Scientist: The target is a bacterial DUF6881 domain-containing protein: MMYIQVKWIHSLSSEPVVMYSEIDQSGWEIRKVEVYADGRMGFASSSESKGGSGLSREPLPSIAEIAADPQFEPAEINQIDFERVWSKAHG

The starting nanobody, numbered sequentially, is: QVQLQESGGGSVQAGGSLTLSCAASGYTSTLSRTGWFRQAPGKENEGVAAISRRSGSTTYADSVKGRFTISRDNAKDTVYLRMNSLKPEDTAIYYCASELVLVTRTGSYHYWGQGTQVTVSS

The predicted pose of the binder on its target:
Amino acid sequence: MMYIQVKWIHSLSSEPVVMYSEIDQSGWEIRKVEVYADGRMGFASSSESKGGSGLSREPLPSIAEIAADPQFEPAEINQIDFERVWSKAHG
Amino acid sequence: QVQLQESGGGSVQAGGSLTLSCAASGYTSTLSRTGWFRQAPGKENEGVAAISRRSGSTTYADSVKGRFTISRDNAKDTVYLRMNSLKPEDTAIYYCASELVLVTRTGSYHYWGQGTQVTVSS
Repeated sequence: MMYIQVKWIHSLSSEPVVMYSEIDQSGWEIRKVEVYADGRMGFASSSESKGGSGLSREPLPSIAEIAADPQFEPAEINQIDFERVWSKAHG
Repeated sequence: QVQLQESGGGSVQAGGSLTLSCAASGYTSTLSRTGWFRQAPGKENEGVAAISRRSGSTTYADSVKGRFTISRDNAKDTVYLRMNSLKPEDTAIYYCASELVLVTRTGSYHYWGQGTQVTVSS
């Protein structure tokens, strides 16, 4: 499993500003948390979703591919950091 | 940013054919799916066809199955919609749209072209 955080630099009030992904060995997103500028959170897995969030319908690109677009700031994170955000999104 | 540009629209008689193109420019490596949508006067926007950038898998609306074919050329960052056996009810403004792989919501597309008119006369 790989865990990433992506900050998304934009001025859209209706889109998340940070995305967290749990990614399997084939590059598929299996859990996601989306954080909005006002602190609202959405999440998704194969069994549940909230806030309009959904899992990617494609394998995610590499960190290098994401970083090539300056609107995105990706970083690898560990599982503990992801689980904190996942738990926080669930309330 | 990503910019999408449609081309290939025009007028044809019923039974004719057209091919639309959607050329993408900018940072295209973060796109996941590209779809074609259409809007006729007084109607809601309708999904027509979509293709995955990575796998090439396709989906089609029932109203166009067997008549329309979506394809891609990733080297040119271009998606095509070949429309055969056109009917007057296919008359609409056709838009291409692309989805960010990192932000996926049901029916959510983040980049849209400006549209190209297709008119099919009886």

Colleague: All structures and binding effects here are computed, and only experiments could confirm them.

Scientist: What does V103G do in CDR3, where Val103 rests against the target's Trp8, Pro16 and Met19?

Colleague: It ranks about the same and is not kept. Gly103 makes a backbone hydrogen bond to the target's Lys32, and the binder's Thr104 gains bonds to Glu15 and Glu34, perhaps offsetting the lost packing.

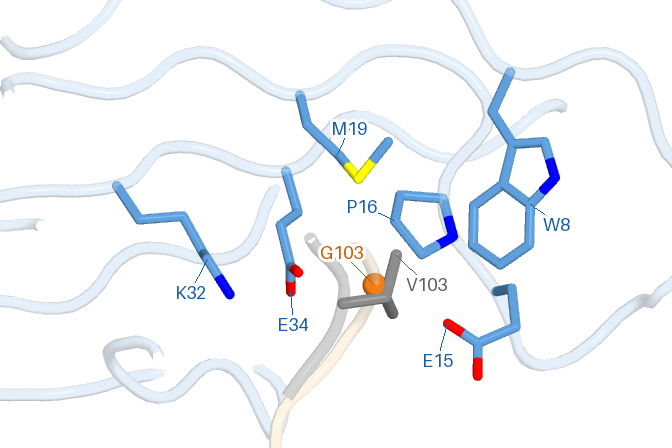
V103G near the target's Trp8, Met19 and Lys32, with the old side chain gray, the new one orange and target residues blue. Dashes in these pictures mark polar contacts in a single prediction; the description keeps to bonds found in a majority of the models.

Scientist: What about Y27V with V101F? Tyr27 in CDR1 covers the target's Ala68, Asp69 and Pro70, while Val101 touches Leu60 and Pro61 and bonds through its backbone to Ser56.

Colleague: The pair is predicted to be harmless, without improving the working design. Val27 keeps only Asp69, and Phe101 meets Pro61, Ile66 and Phe72. The binder's Leu102 loses Leu60 and Ile66, so contacts seem merely traded.

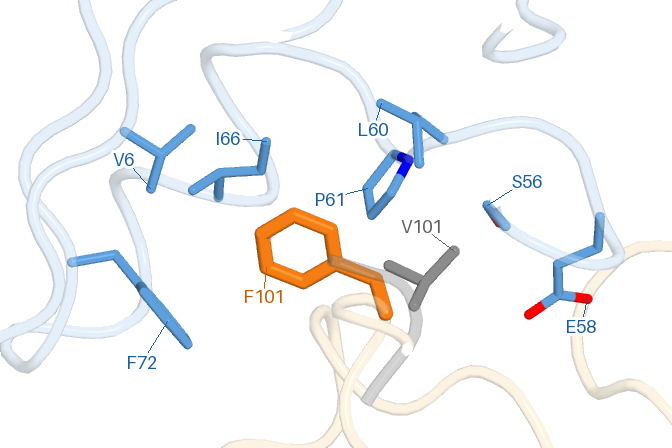
V101F beside the target's Pro61, Ile66 and Phe72.

Scientist: And T30L with R54S? Thr30 lies against the target's Phe72, and Arg54 in CDR2 against Pro61.

Colleague: This ranks better and becomes the working design. Leu30 spreads over Ile66, Asp69 and Phe72, while Ser54 hydrogen-bonds to the target's Glu58. More nonpolar coverage and a short polar partner for the acid could both contribute.

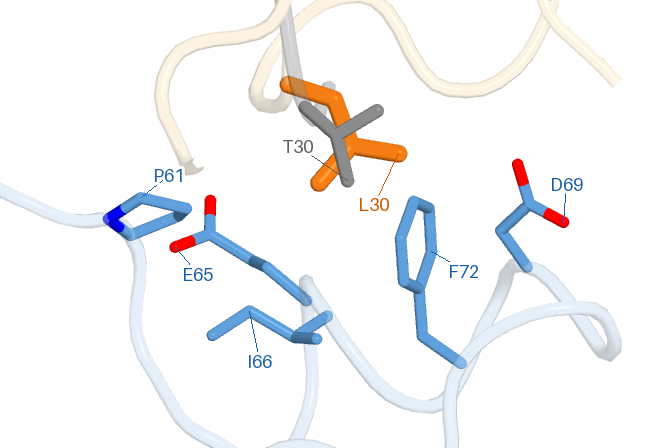
T30L among the target's Ile66, Asp69 and Phe72.

Scientist: His110 in CDR3 only grazes the target's Trp8 and Glu15. How does H110L fare?

Colleague: It is less likely to bind, by the model, and is dropped. Leu110 settles against both residues, but the binder's Ser29 and Arg53 lose hydrogen bonds to Glu65 and Glu58, which may outweigh that gain.

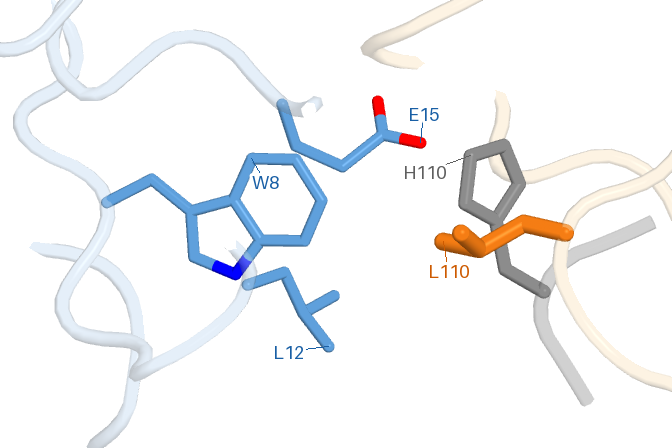
H110L near the target's Trp8, Leu12 and Glu15.

Scientist: Suppose H110L comes with L100H, replacing a leucine that touches the target's Trp8 and Phe72.

Colleague: Together they are predicted to be helpful, and both are kept. His100 contacts only Phe72, while Leu110 now spans Trp8 and Phe72. Since H110L alone ranks worse, His100 matters here, possibly by leaving Leu110 room on these rings.

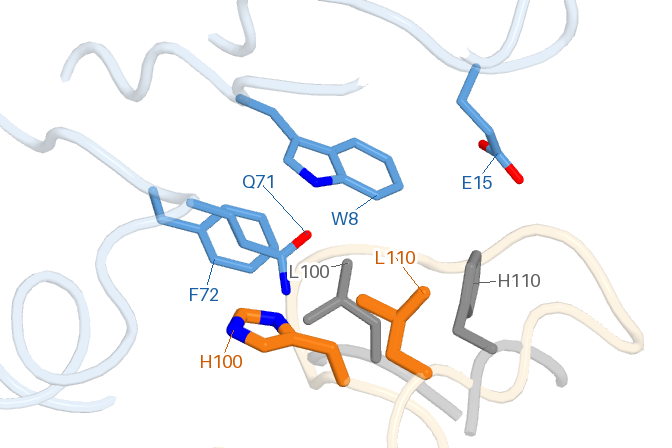
H110L and L100H by the target's Trp8 and Phe72.

Scientist: Next come S32A and L102Y. Ser32 touches the target's Glu58; Leu102 nestles among Val6, Met19, Leu60 and Ile66, its backbone bonded to Lys32.

Colleague: That ranks far worse. Ala32 scarcely reaches Glu58, and Tyr102 keeps the nonpolar neighbors but loses the backbone bond. A bulky, hydroxyl-bearing ring may fit this pocket poorly, though S32A could share the blame.

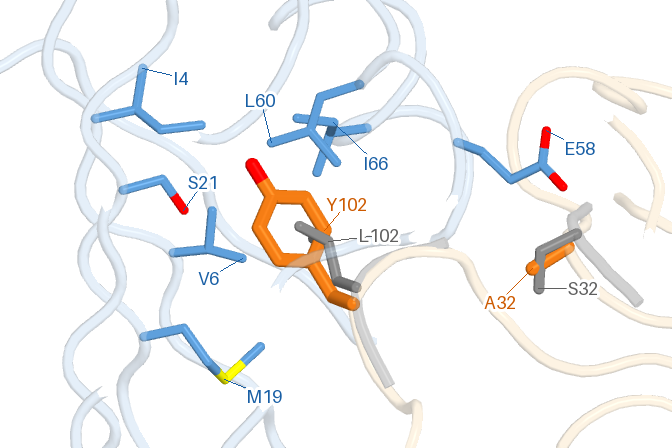
L102Y and S32A with the target's Val6, Met19, Glu58, Leu60 and Ile66.

Scientist: Does S52T matter in CDR2, where Ser52 just brushes the target's Glu58?

Colleague: The ranking hardly moves, so serine stays. Thr52 only skims Arg57 and Glu58, apparently leaving its extra methyl little to do.

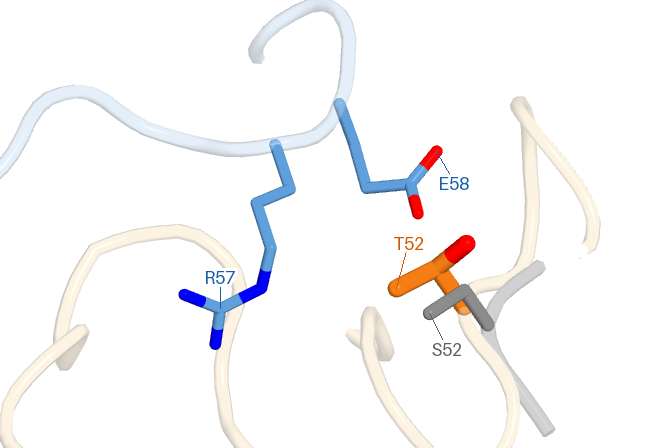
S52T near the target's Arg57 and Glu58.

Scientist: What of E99S with L110F? Glu99 has marginal contact with the target's Arg57, and Leu110 spans Trp8 and Phe72.

Colleague: The combination is predicted to be harmful and is set aside. Ser99 has no lasting contact, while Phe110 keeps both rings and adds Gln71. These contacts don't explain the decline.

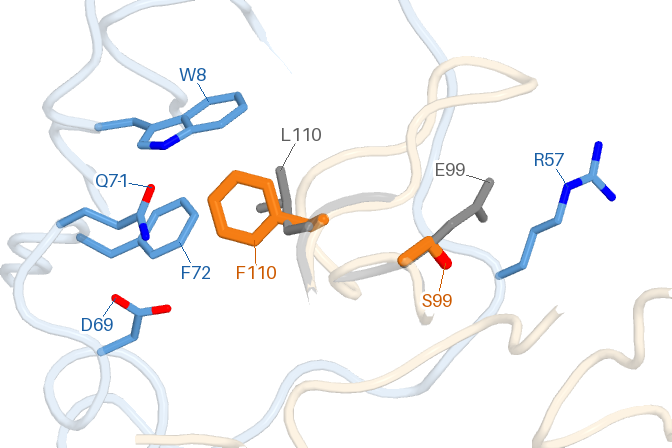
L110F and E99S with the target's Trp8, Arg57, Gln71 and Phe72.

Scientist: Tyr111 in CDR3 hydrogen-bonds to the target's Asp69. What happens with Y111K?

Colleague: It ranks worse. Despite its opposite charge, Lys111 finds no steady partner in Asp69 or elsewhere. The rigid tyrosine probably positions its donor better than a flexible lysine can.

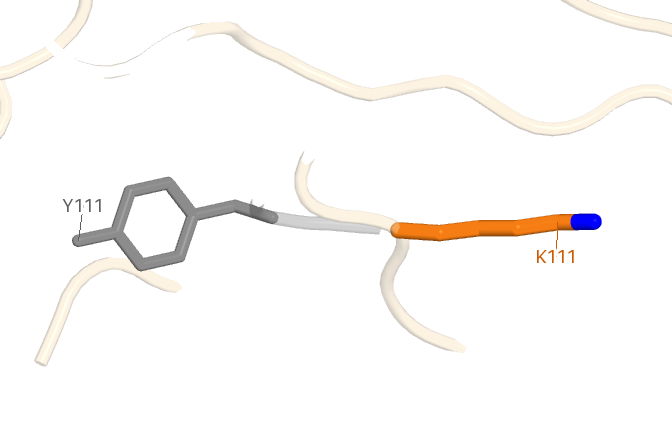
Y111K, with the old binder laid onto the new pose and no target residue close enough to draw.

Scientist: Consider L30F with R105Y. Leu30 now only skirts the target's Pro61, Glu65, Ile66 and Asp69. Arg105 forms a salt bridge with Glu34 and hydrogen bonds to Tyr36 and the Gly51 and Gly52 backbone.

Colleague: This is much less likely to bind, by the model. Phe30 rests on Asp69, and Tyr105 touches only Glu15. Losing the arginine's charge and polar network is a plausible cause, though L30F changes alongside it.

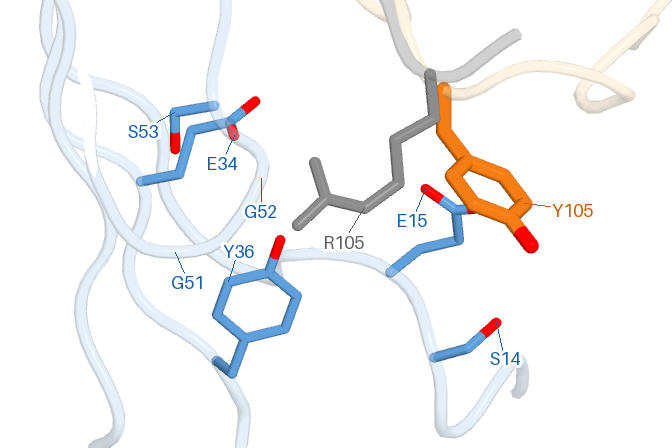
R105Y near the target's Glu15, Glu34, Tyr36 and Gly52.

Scientist: And L30K with R53S? Besides that lightly engaged leucine, this replaces Arg53, which holds the target's Glu58 by a salt bridge and a backbone bond.

Colleague: The step ranks far worse. Lys30 contacts Ile66 and bonds to the Glu65 backbone, but Ser53 nearly lets go of Glu58. The missing salt bridge may be costly, as may a charge beside nonpolar Ile66.

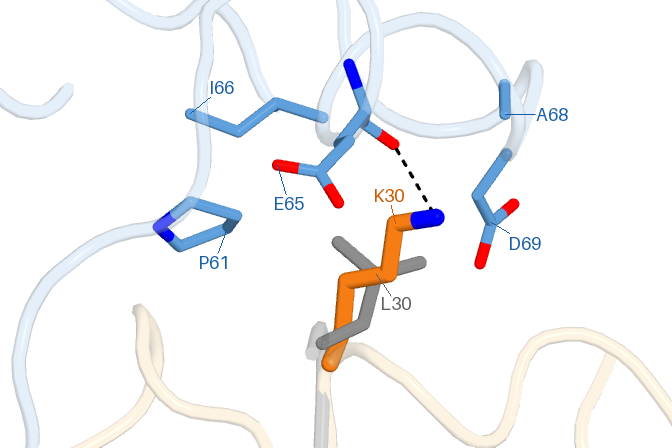
L30K beside the target's Glu65 and Ile66.

Scientist: How about E99Q, at that faint contact with the target's Arg57?

Colleague: It is predicted to be harmless, and is not adopted. Gln99 makes no stable contact, suggesting the charge here is dispensable.

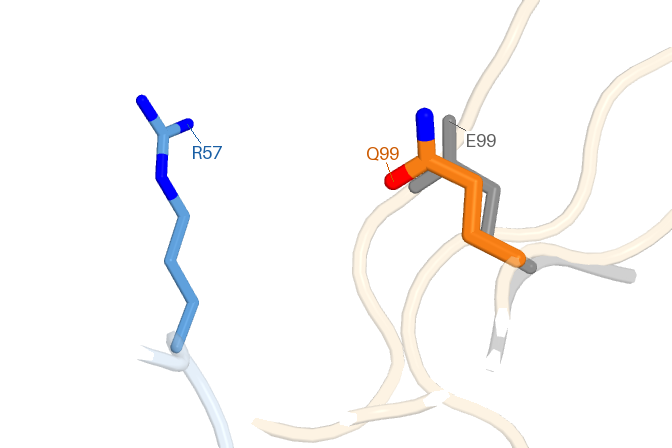
E99Q near the target's Arg57.

Scientist: Ser108 in CDR3 hydrogen-bonds to the target's Glu15. What does S108V give?

Colleague: A design more likely to bind, by the model, so Val108 joins the working design. It lies against Glu15, perhaps covering the glutamate's carbon chain more usefully than a hydrogen bond that competes with water.

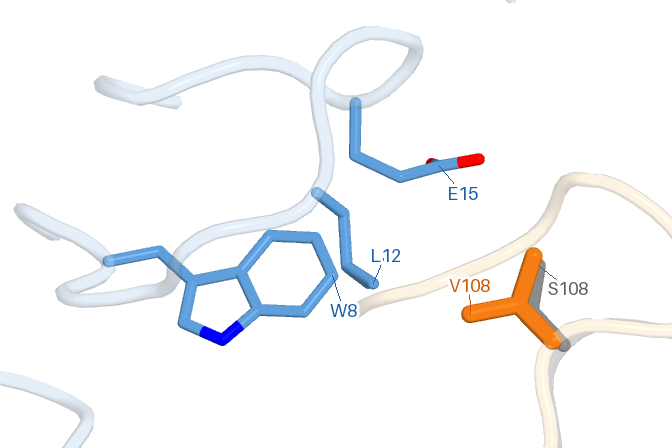
S108V by the target's Trp8, Leu12 and Glu15.

Scientist: Take L102F with Y111M. Leu102 fills its nonpolar pocket, and Tyr111 both touches and bonds to the target's Asp69.

Colleague: They are predicted to be very harmful. Phe102 trades Leu60 for Phe72 and loses the backbone bond to Lys32, while Met111 disengages. Both rings tried at 102 lose that bond, hinting at a displaced loop, but removing Tyr111 probably costs something too.

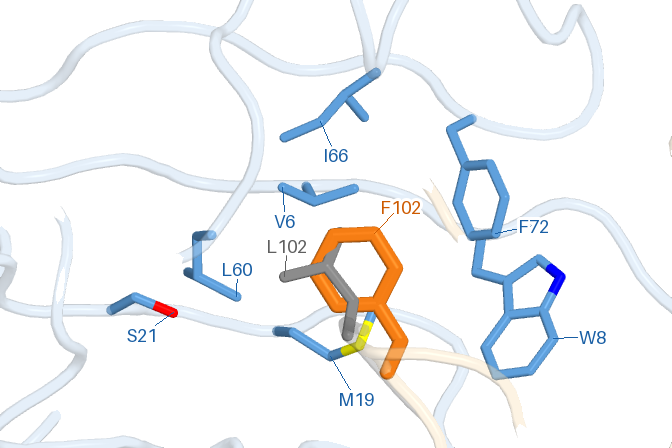
L102F among the target's Val6, Met19, Leu60, Ile66 and Phe72.

Scientist: What about L110Y alone, where leucine bridges the target's Trp8 and Phe72?

Colleague: It ranks far worse. Tyr110 retains only Trp8, and the binder's Arg53 loses its salt bridge to Glu58. The larger, more polar side chain may shift how the binder sits.

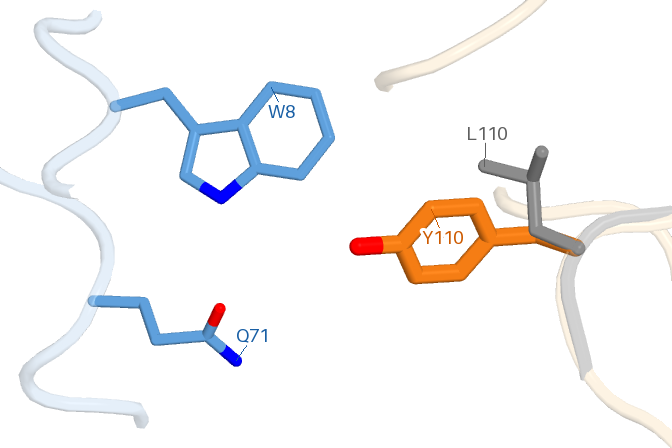
L110Y near the target's Trp8 and Gln71, with the old binder laid onto the new pose.

Scientist: And L110Y with T104S? Thr104 touches the target's Gly54 and Ser56 and bonds to Lys32 and the Gly54 backbone.

Colleague: Again, binding is much less likely, by the model. Ser104 keeps only Ser56, and Tyr110 only Trp8. L110Y is damaging enough alone that the serine's share is unclear.

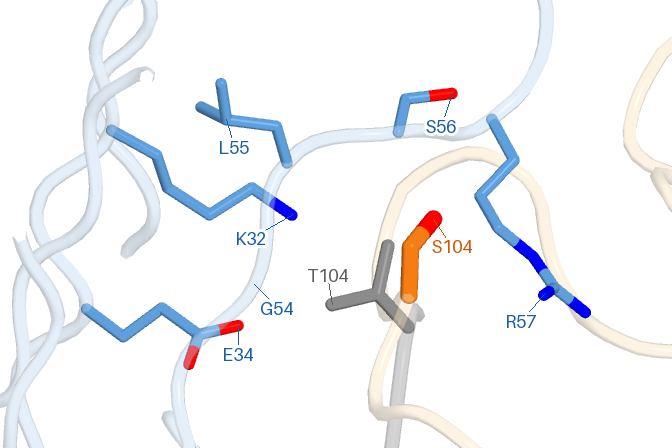
T104S beside the target's Lys32, Gly54 and Ser56.

Scientist: In CDR1, what do Y27V and S29A do? Tyr27 leans on the target's Glu65 and Ala68, and Ser29 bonds to Glu65.

Colleague: They rank about level with the working design, which stays. Val27 preserves both contacts, while Ala29 gives up the bond. Neither the ring nor that hydroxyl seems essential.

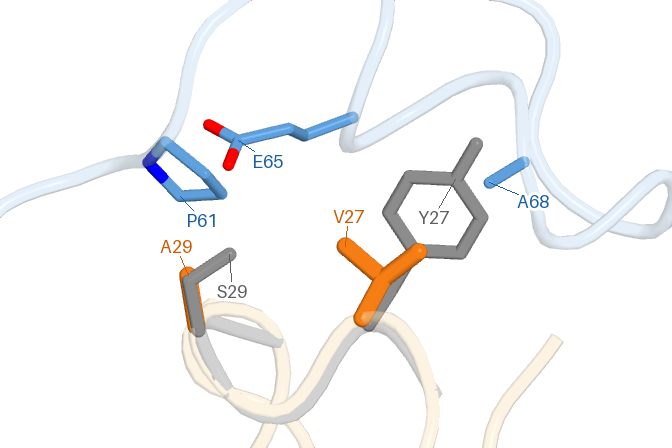
Y27V and S29A near the target's Pro61, Glu65 and Ala68.

Scientist: How do H100F and V108K fare, with His100 on the target's Phe72 and Val108 on Glu15?

Colleague: The predicted harm is large. Both keep their partners, but Lys108 forms no salt bridge, and the binder's Val101, Leu102 and Val103 lose Leu60, Ile66 and Phe72, respectively. Either mutation might unsettle the loop.

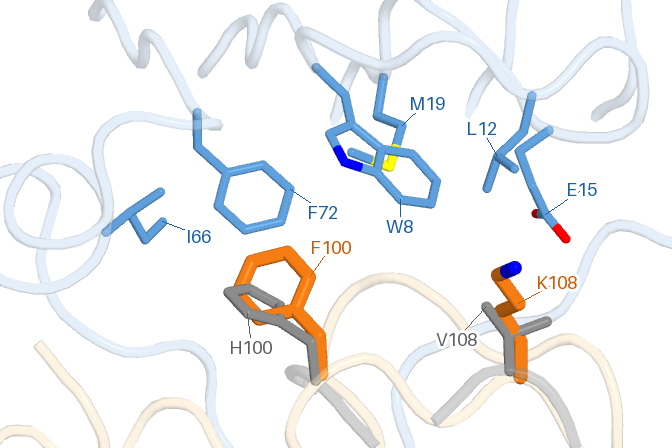
V108K and H100F with the target's Trp8, Glu15 and Phe72.

Scientist: And R105K? Arg105 now pairs with the target's Glu15 and bonds to Tyr36 and the Gly51 backbone.

Colleague: It ranks about the same, so arginine stays. Lys105 keeps the salt bridge and bonds to the Ser14 backbone instead, suggesting that charge matters more than the exact hydrogen bonds.

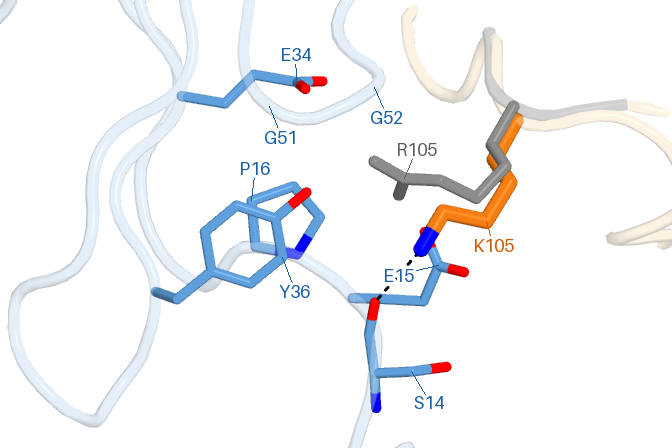
R105K near the target's Ser14, Glu15 and Tyr36.

Scientist: Which design comes out best?

Colleague: The one carrying T30L, R54S, L100H, S108V and H110L, which ranks far better than the start and has a confidently predicted interface: QVQLQESGGGSVQAGGSLTLSCAASGYTSLLSRTGWFRQAPGKENEGVAAISRSSGSTTYADSVKGRFTISRDNAKDTVYLRMNSLKPEDTAIYYCASEHVLVTRTGVYLYWGQGTQVTVSS

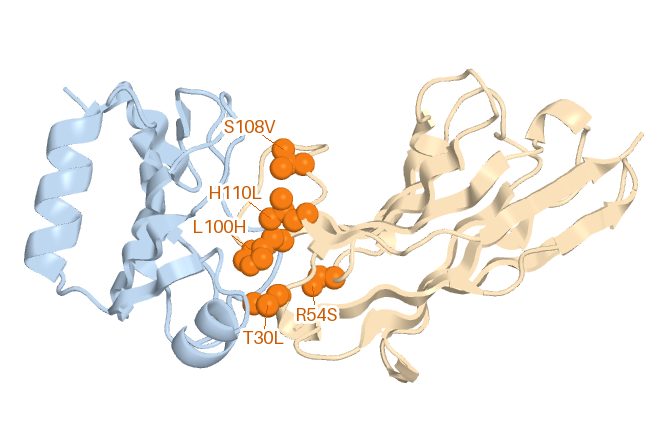
The final complex, with the target pale blue, the binder pale orange and side chains that differ from the start as orange spheres.

Scientist: So what does this target want from a binder?

Colleague: The predictions favor a CDR3 that covers its nonpolar surface with moderately sized side chains: Leu102 among the target's Val6, Met19, Leu60 and Ile66, and Leu110 across Trp8 and Phe72, with His100 alongside. In CDR1, Leu30 adds contact with Ile66.

Around that core, they favor the binder's Val108 and a positive residue at 105 by the target's Glu15, Arg53 and Ser54 at Glu58, Thr104 at Lys32, and Tyr111 at Asp69. Binder positions 27, 29, 52 and 103 look more forgiving.

They argue against tyrosine at 110 and lysine at 111. Rings at 102 and losing the charge at 53 or 105 also look risky, though those mutations only appear in pairs.